# A nanobody against UPF0102 protein DCR23_03195

Target, UPF0102 protein DCR23_03195 from Clostridia (possibly a single domain of it): MDKAYIGAYGEFLTGRYLRDNGCEILDANYRCRLGEVDIIAADSKYIAFVEVKTRKKDSLIKASDAVDYNKRKRIIATAQFYLSKNPSSLQPRFDVAEVYLDGYRADKFNYIKNAYTAENF

Starting nanobody (VHH): EVQLVESGGGLVQPGGSLRLSCAASGRTSRIYAMGWFRQAPGKGRELVASIYIRDGKTYYPDSVEGRFTISRDNAKRMVYLQMNSLRAEDTAVYYCAAGLLPIFDDAVDYWGQGTQVTVSS

A model of the two together, with the target as the first chain:
């Protein structure tokens, strides 16, 4: 399983989780000059900007590592741009999905709501 | 609602080539990924290629990598599968598929009707 496959499979699993838990997928792989967001999803209260971190089960790099400060800034800026083009009354939220894969199976999946916040929302 | 219509199937000799086409119509603005599946007699559907519509990234399982190429024409809402060096074991009904999420199994949102590919001397 190559790296491009692993990341997209992690996004696939995360999207299925979000739908199973009552969310609508609004967009995926959303990109602008400011950055990118892996999944944008919404329920009745929140619009979530989701970062998907995917690793192989035996990887030396763990998905549990926090989203660094610069990555958070880019995701927040991208979310602000998205909302300027797609106004919403829902409260923005920044989530992280941690995915560890064993072949074509999720070995471990952890979805962290409100993993970090933005002061300017 | 999305409609998918395949074309380009047929009879070909081993070592030959075919190009399959899939036309998408209807509410396609939120389609994130498209792909091709195949189903040989007595077997389940298996993914042979997928493409992420917005950025053009592609995925191929090991069994077809190097022989098949998926491509897109977003202006015409078309996706293609170029199949080269065809073998008898490539004989199957080929289905176009589309989804709001990355495609890795047959839990996709939309299916075409299928087009027969037969590789025989």
């Amino acid at each position: 399983m190559d790296k491009a496959y692993i990341g997209a499979y992690g996004e696939f699993l995360t999207g299925r989780y979000l739908r199973d838990n009552g969310c609508e997928i609004l967009d995926a792989n959303y990109r602008c000059r400011l950055g990118e967001v892996d999944i944008i999803a919404a329920d009745s209260k929140y619009i979530a900007f989701v970062e998907v971190k995917t690793r192989k089960k035996d990887s030396l790099i763990k998905a549990s590592d926090a989203v660094d400060y610069n990555k958070r800034k880019r995701i927040i800026a991208t979310a602000q741009f998205y909302l300027s083009k797609n106004p919403s009354s829902l409260q923005p939220r920044f989530d992280v999905a941690e995915v560890y894969l064993d072949g074509y199976r999720a070995d471990k999946f952890n979805y962290i709501k409100n993993a970090y916040t933005a002061e300017n929302f | 609602e999305v409609q998918l219509v395949e074309s380009g199937g047929g009879l070909v000799q081993p070592g030959g080539s075919l190009r399959l086409s899939c036309a998408a119509s209807g509410r396609t603005s939120r389609i994130y990924a498209m792909g091709w599946f195949r189903q040989a007699p007595g077997k389940g559907r298996e993914l042979v290629a997928s493409i992420y519509i917005r950025d053009g990234k592609t995925y191929y399982p090991d069994s077809v990598e190097g022989r098949f190429t998926i491509s897109r024409d977003n202006a015409k809402r078309m996706v293609y599968l170029q199949m080269n060096s065809l073998r008898a074991e490539d004989t199957a009904v080929y289905y176009c598929a589309a989804g709001l999420l990355p495609i890795f199994d047959d839990a996709v949102d939309y299916w075409g009707q299928g087009t027969q590919v037969t590789v025989s001397s």

The site combined a helical face of the target, including Y5, A8, Y9, E11, F12, G15, R16, R19 and D20, with the neighboring strand residues I25 to A28 and the loop residue N29. Both chains are numbered sequentially, without an antibody numbering scheme.

In the starting model, the binder's CDR3 lay along the helix. Its L101 rested on target G15 and I25, P102 on A8 and F12, and F104 on Y5, A8, Y9 and F12, while its D105 and D109 formed salt bridges with target R16 and R19. In CDR1, Y32 hydrogen-bonded to target E11 and lay against N29. In CDR2, Y52 met target A8, R54 paired with D27, and Y59 rested on Y5.

Every structure and outcome here came from prediction, and binding was never measured. Each step made one or more substitutions in the binder and was compared with the reference, meaning the best design up to that point.

## CDR3 along the helix and strand

Step 1 made L100I, which was favored by the calculation. The leucine at this CDR3 position had only grazed target R19 and A28, whereas isoleucine settled against I25, D27 and A28. Isoleucine is the same size but branches closer to the backbone, and that shape probably suited the strand surface better. Binder P102 lost its contact with target F12, but the design still came out ahead and became the reference.

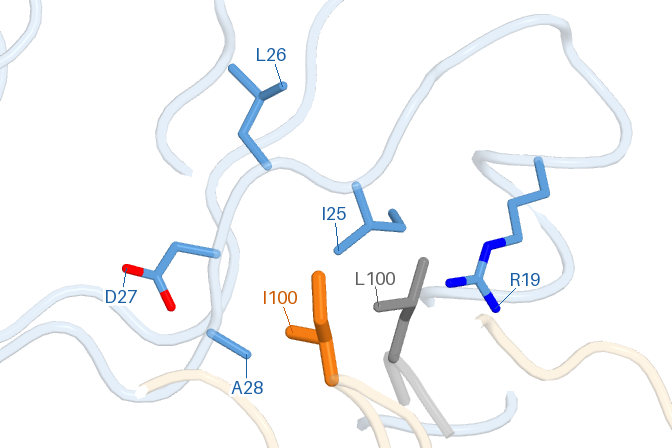
L100I near target R19 and I25 to A28, with the old side chain in gray, the new one in orange and target residues in blue. Each close-up shows one of several predicted models, with close polar atoms joined by dashes; a bond that most other predictions lack is treated as absent in the text.

In step 2, F104L was predicted to bind much more weakly. The binder's phenylalanine had sat among target Y5, Y9 and F12, a cluster of aromatic rings on the helix. With leucine, the model could not place the nanobody reliably. Leucine is hydrophobic too, but it is smaller and has no flat face, so greasiness alone was apparently insufficient here. F104 stayed.

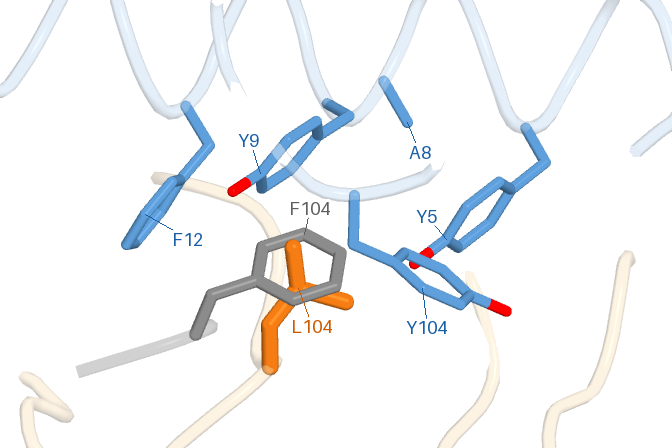
F104L at target Y5, A8, Y9, F12 and Y104.

Step 3 tested D105E, and the calculation strongly disfavored it. In the reference, the aspartate lay against target F12. Glutamate kept that contact and also formed a salt bridge with target R16. Elsewhere, binder L101 gained contact with target R19 but lost I39, and binder R30 came away from target D27. The longer side chain may have nudged the loop out of its best fit, although these small changes hardly explained so large a drop. The aspartate was retained.

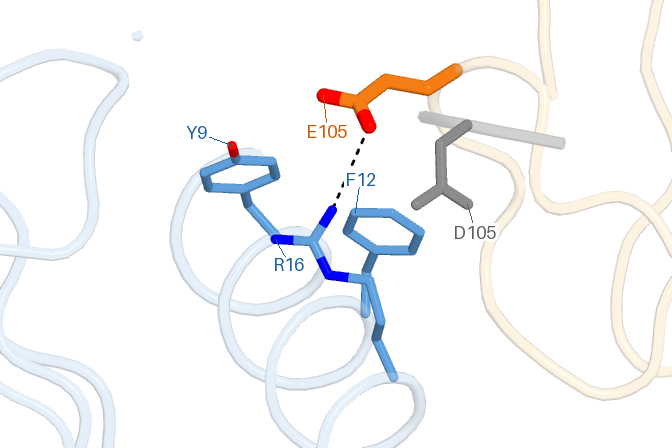
D105E beside target Y9, F12 and R16.

The pair P102W+F104Y, in step 4, was predicted to bind far more weakly and was discarded. Binder P102 had rested on target A8 and E11, and F104 on the aromatic cluster, but the double variant had no dependable pose. Both substitutions added bulk where CDR3 already lay close to the helix, so crowding was plausible. This step could not show how much each contributed.

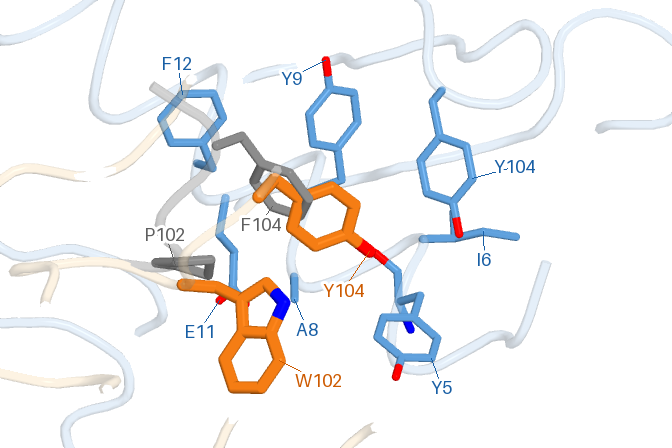
P102W+F104Y among target Y5, I6, A8, Y9, E11, F12 and Y104.

P102S, in step 5, was heavily disfavored by the calculation. The proline's contacts with target A8 and E11 gave way to an uncertain placement of the whole binder. Proline offers a compact nonpolar ring and also restricts the backbone. Serine is polar and more flexible, so either the contact surface or the loop's shape could have suffered. The reference was unchanged.

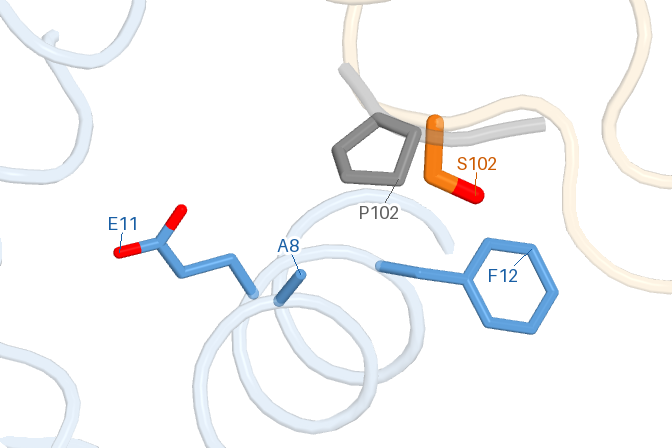
P102S next to target A8, E11 and F12.

Step 6 reversed a charge with D109K, and predicted binding was much weaker. The aspartate, near the end of CDR3, had formed a salt bridge with target R19. The lysine variant could not be docked with confidence. Removing that attraction and putting a positive charge near the arginine was the likely cause, and D109 was kept.

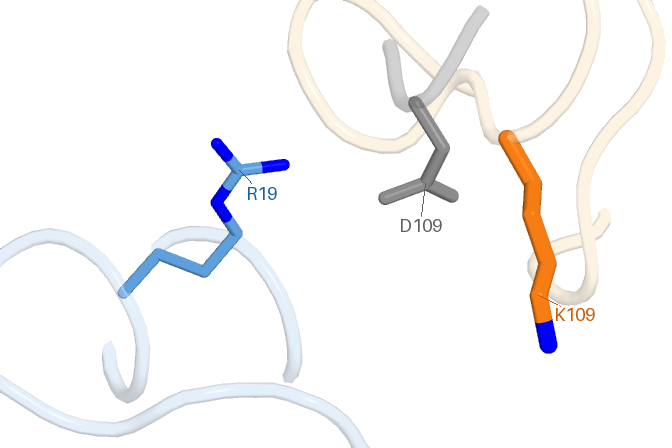
D109K and target R19.

With F104W in step 7, the calculation again came out strongly against the variant. Tryptophan did find a place on the helix, keeping target Y9 and F12 and touching A8, but it lost the phenylalanine's contact with Y5. Its larger ring system seemed unable to sit in the cluster the same way. Taken with the leucine result, this suggested a requirement for a particular size and shape, and the substitution was dropped.

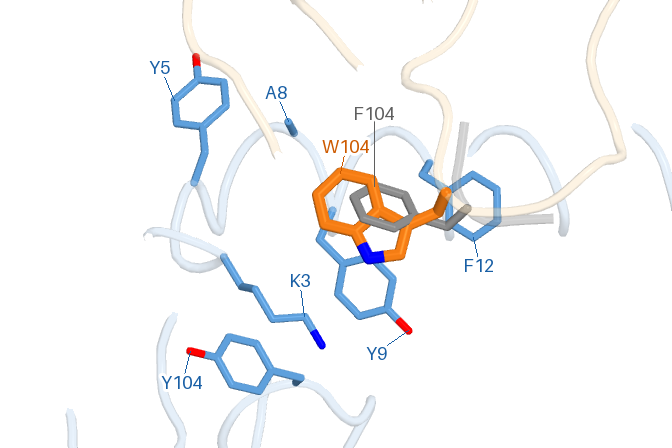
F104W with target K3, Y5, A8, Y9, F12 and Y104.

## CDR2 at the edge of the site

Step 8 introduced D55W, which was predicted to bind far more weakly. The CDR2 aspartate had only brushed target A4. Tryptophan lay against target N29 and R31 and hydrogen-bonded to the backbone of N29, but the nanobody shifted on the target.

In the new pose, binder R30 gave up its contacts with target L26 and D27 for a salt bridge with E24. Binder Y32 picked up the L26 backbone and D27, and binder R54 no longer rested on target N29. The large ring's new contacts apparently came at the expense of a better overall arrangement, so D55 remained.

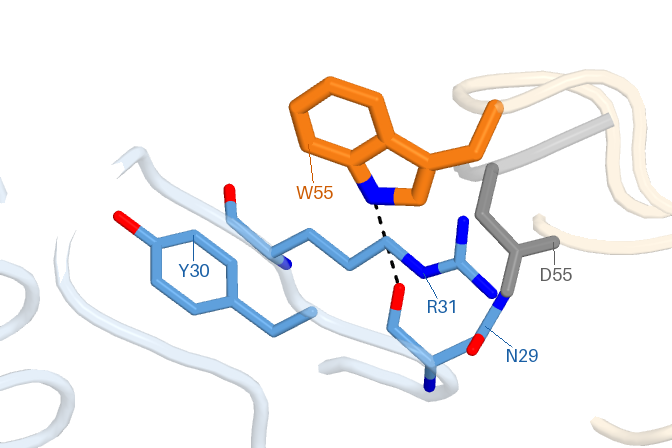
D55W near target N29, Y30 and R31, with the old binder laid onto the new pose.

## The nonpolar center of CDR3

In step 9, L101F was strongly disfavored by the calculation. The leucine had reached between helix and strands, touching target G15, I25 and I39. With phenylalanine, no reliable complex emerged. A glycine in a helix leaves a shallow hollow, and this one probably accommodated leucine but not a longer, rigid ring. L101 was kept.

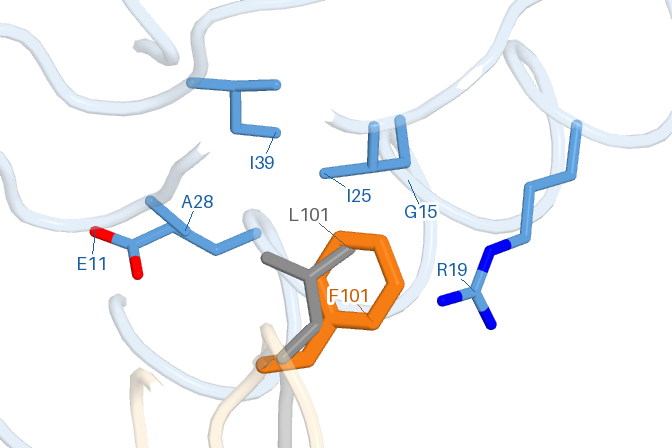
L101F amid target E11, G15, R19, I25, A28 and I39.

Step 10, P102A, gave a design predicted to bind much more weakly. As with serine, the proline's seat on target A8 and E11 was replaced by an uncertain pose. Alanine is nonpolar, so serine's hydroxyl could not be the whole explanation for the earlier result. Both replacements lacked the ring, which pointed to its shape, its hold on the backbone, or both. Proline stayed in the reference.

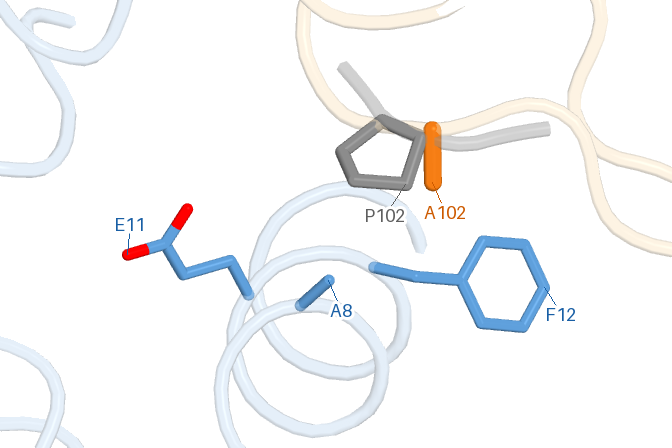
P102A against target A8, E11 and F12.

F104Y was tested alone in step 11 and was disfavored by a wide margin in the calculation. Tyrosine kept target Y9 and F12 but, like tryptophan, lost Y5. Target F12 also exchanged its contact with binder D105 for one with binder A107. The added hydroxyl may have been enough to unseat the ring, and the variant was set aside. Because F104Y was so costly on its own, the result of step 4 could not be pinned on P102W.

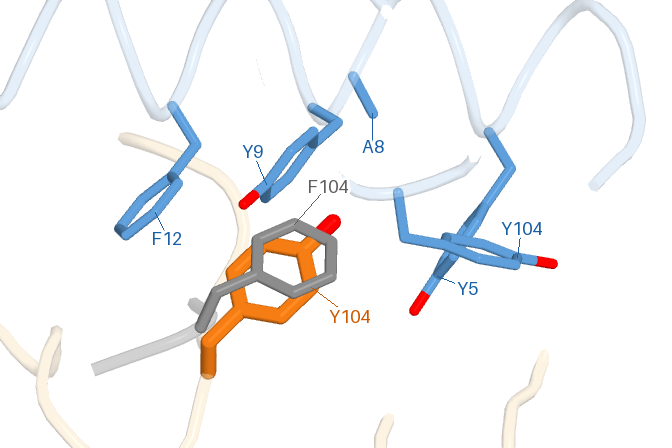
F104Y facing target Y5, A8, Y9, F12 and Y104.

## CDR1 on the strand

For R30K, in step 12, much weaker binding was predicted. The CDR1 arginine had hydrogen-bonded to the backbone of target L26 and lain against D27. Lysine preserved the charge and the hydrogen bond but lost the D27 contact. Arginine's broad, flat guanidinium group may have served both residues in a way that lysine's small amino tip could not, though the drop was large for so modest a change in contacts. R30 was retained.

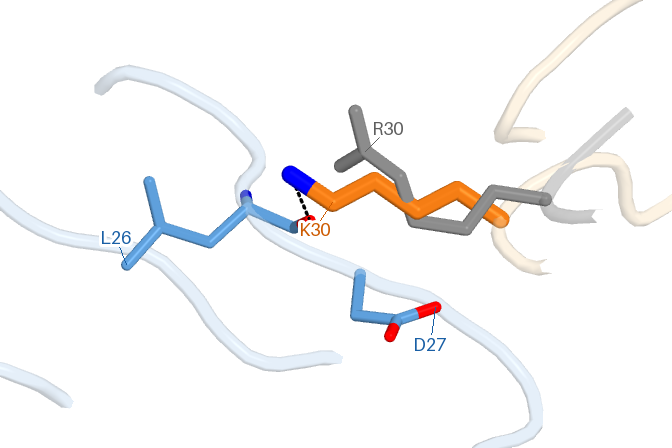
R30K alongside target L26 and D27.

## CDR2 and the far end of CDR3

Step 13 combined K57N+A107R, and the design was predicted to bind more tightly. In CDR2, K57 had formed a salt bridge with target D2, whereas asparagine made only light contact with D2, A4 and Y5. In CDR3, A107 had scarcely reached target R19, whereas arginine extended to a salt bridge with D20. Binder R30 also gained a salt bridge with target D27.

An ion pair with the helix may have been worth more than one near the target's N-terminus. Neither substitution was tested alone, however, so the gain belonged to the pair. Both entered the reference.

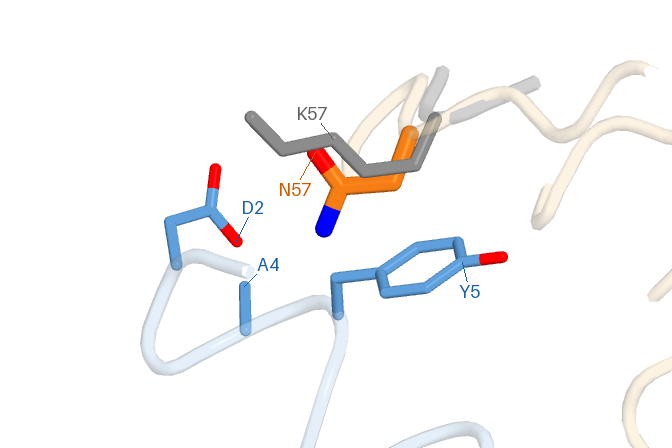
K57N near target D2, A4 and Y5.

The calculation favored Y52L in step 14. In the reference, this CDR2 tyrosine had hydrogen-bonded to target N29, while leucine merely skimmed A8. The gains appeared at its neighbors: binder Y32 hydrogen-bonded to target E11 and lay against N29, and binder R54 gained a hydrogen bond to the backbone of A28.

In exchange, target D27 lost its salt bridge with binder R30 and its hydrogen bond with Y32, and binder I100 came away from target A28. The smaller side chain probably gave Y32 and R54 room to settle more favorably. Y52L was carried forward.

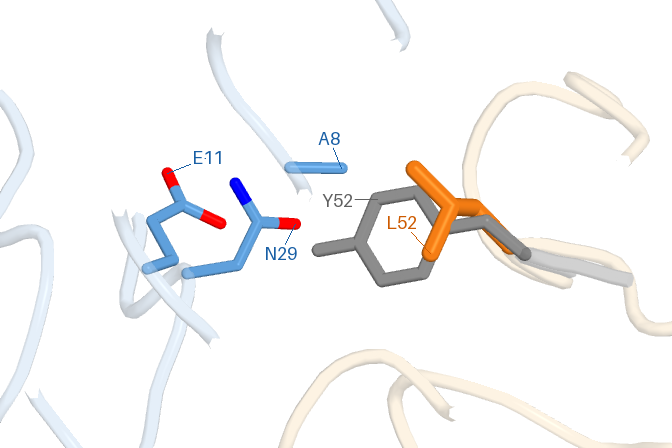
Y52L with target A8, E11 and N29.

In step 15, R54S+R107W was predicted to bind far more weakly. Binder R54 had lain against target N29 and hydrogen-bonded both to its side chain and to the backbone of A28 and N29. Serine held no stable contact. Binder R107 had paired with target D20 while resting on R16, despite their like charges. Tryptophan only grazed target K56, outside the original site.

The pose shifted, and binder T58 lost its backbone hydrogen bond with target Y5, while binder Y59 left target Y104. Removing polar anchors on both sides of the interface plausibly freed the nanobody to move, but their separate costs were unresolved. Neither substitution was kept.

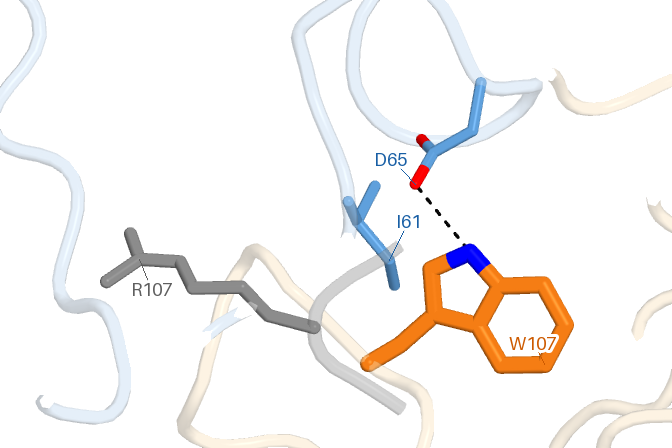
R107W with target I61 and D65, the old binder laid onto the new pose.

R54P, in step 16, was disfavored by the calculation, though less severely. Proline made no lasting contact with the target, and the arginine's hydrogen bonds to A28 and N29 were gone. Like serine, it was too short to reach as arginine had, which suggested that those bonds mattered. It may also have constrained the CDR2 backbone. The reference stood.

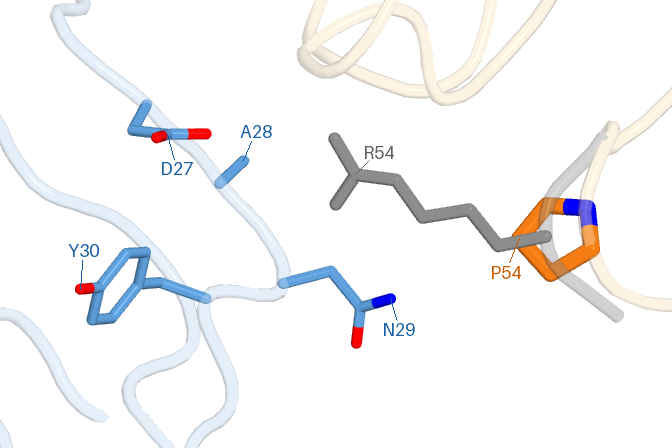
R54P by target D27, A28, N29 and Y30.

## The resulting complex

The best design was the reference from step 14, carrying Y52L+K57N+L100I+A107R. It was predicted to bind much more tightly than the starting nanobody, and its interface was modelled with confidence.

Final nanobody: EVQLVESGGGLVQPGGSLRLSCAASGRTSRIYAMGWFRQAPGKGRELVASILIRDGNTYYPDSVEGRFTISRDNAKRMVYLQMNSLRAEDTAVYYCAAGILPIFDDRVDYWGQGTQVTVSS

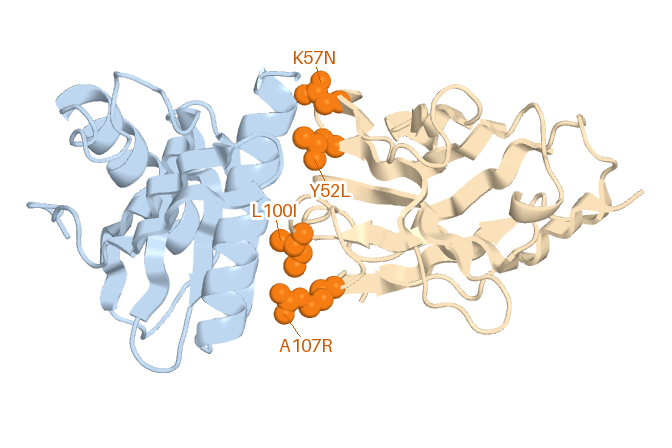
The final complex, with the target in pale blue, the binder in pale orange and side chains that differ from the start as orange spheres.

## What the predictions favored against this target

At the center, the predictions favored a closely fitted, nonpolar CDR3. Position 101 called for leucine over target G15, I25 and I39, position 102 for proline on A8 and E11, and position 104 for phenylalanine among Y5, A8, Y9, F12 and the target's own Y104. Every replacement tried at these three positions was strongly disfavored. Next to them, isoleucine was preferred to leucine at binder position 100, against the strand at D27.

Along the charged part of the helix, the favored design matched each target residue with its opposite: binder D105 with R16, D109 with R19, and R107 with D20. The support for R107 came only from paired substitutions. On the strand and adjoining loop, the predictions preferred arginines at binder positions 30 and 54, both reaching the target's backbone. Binder Y32 hydrogen-bonded to target E11, apparently helped by a smaller leucine at position 52, and the backbone of binder T58 and Y59 held target Y5.

The changes to avoid were larger rings at binder positions 55, 101 and 104, loss of the ring at 102 or 104, a positive charge facing target R19, and removal of the arginine at 54. Even the charge-preserving D105E and R30K were predicted to be costly. A new salt bridge or extra contact at the substituted position was a poor guide by itself, and it had to be weighed against what happened to the neighboring residues and the pose.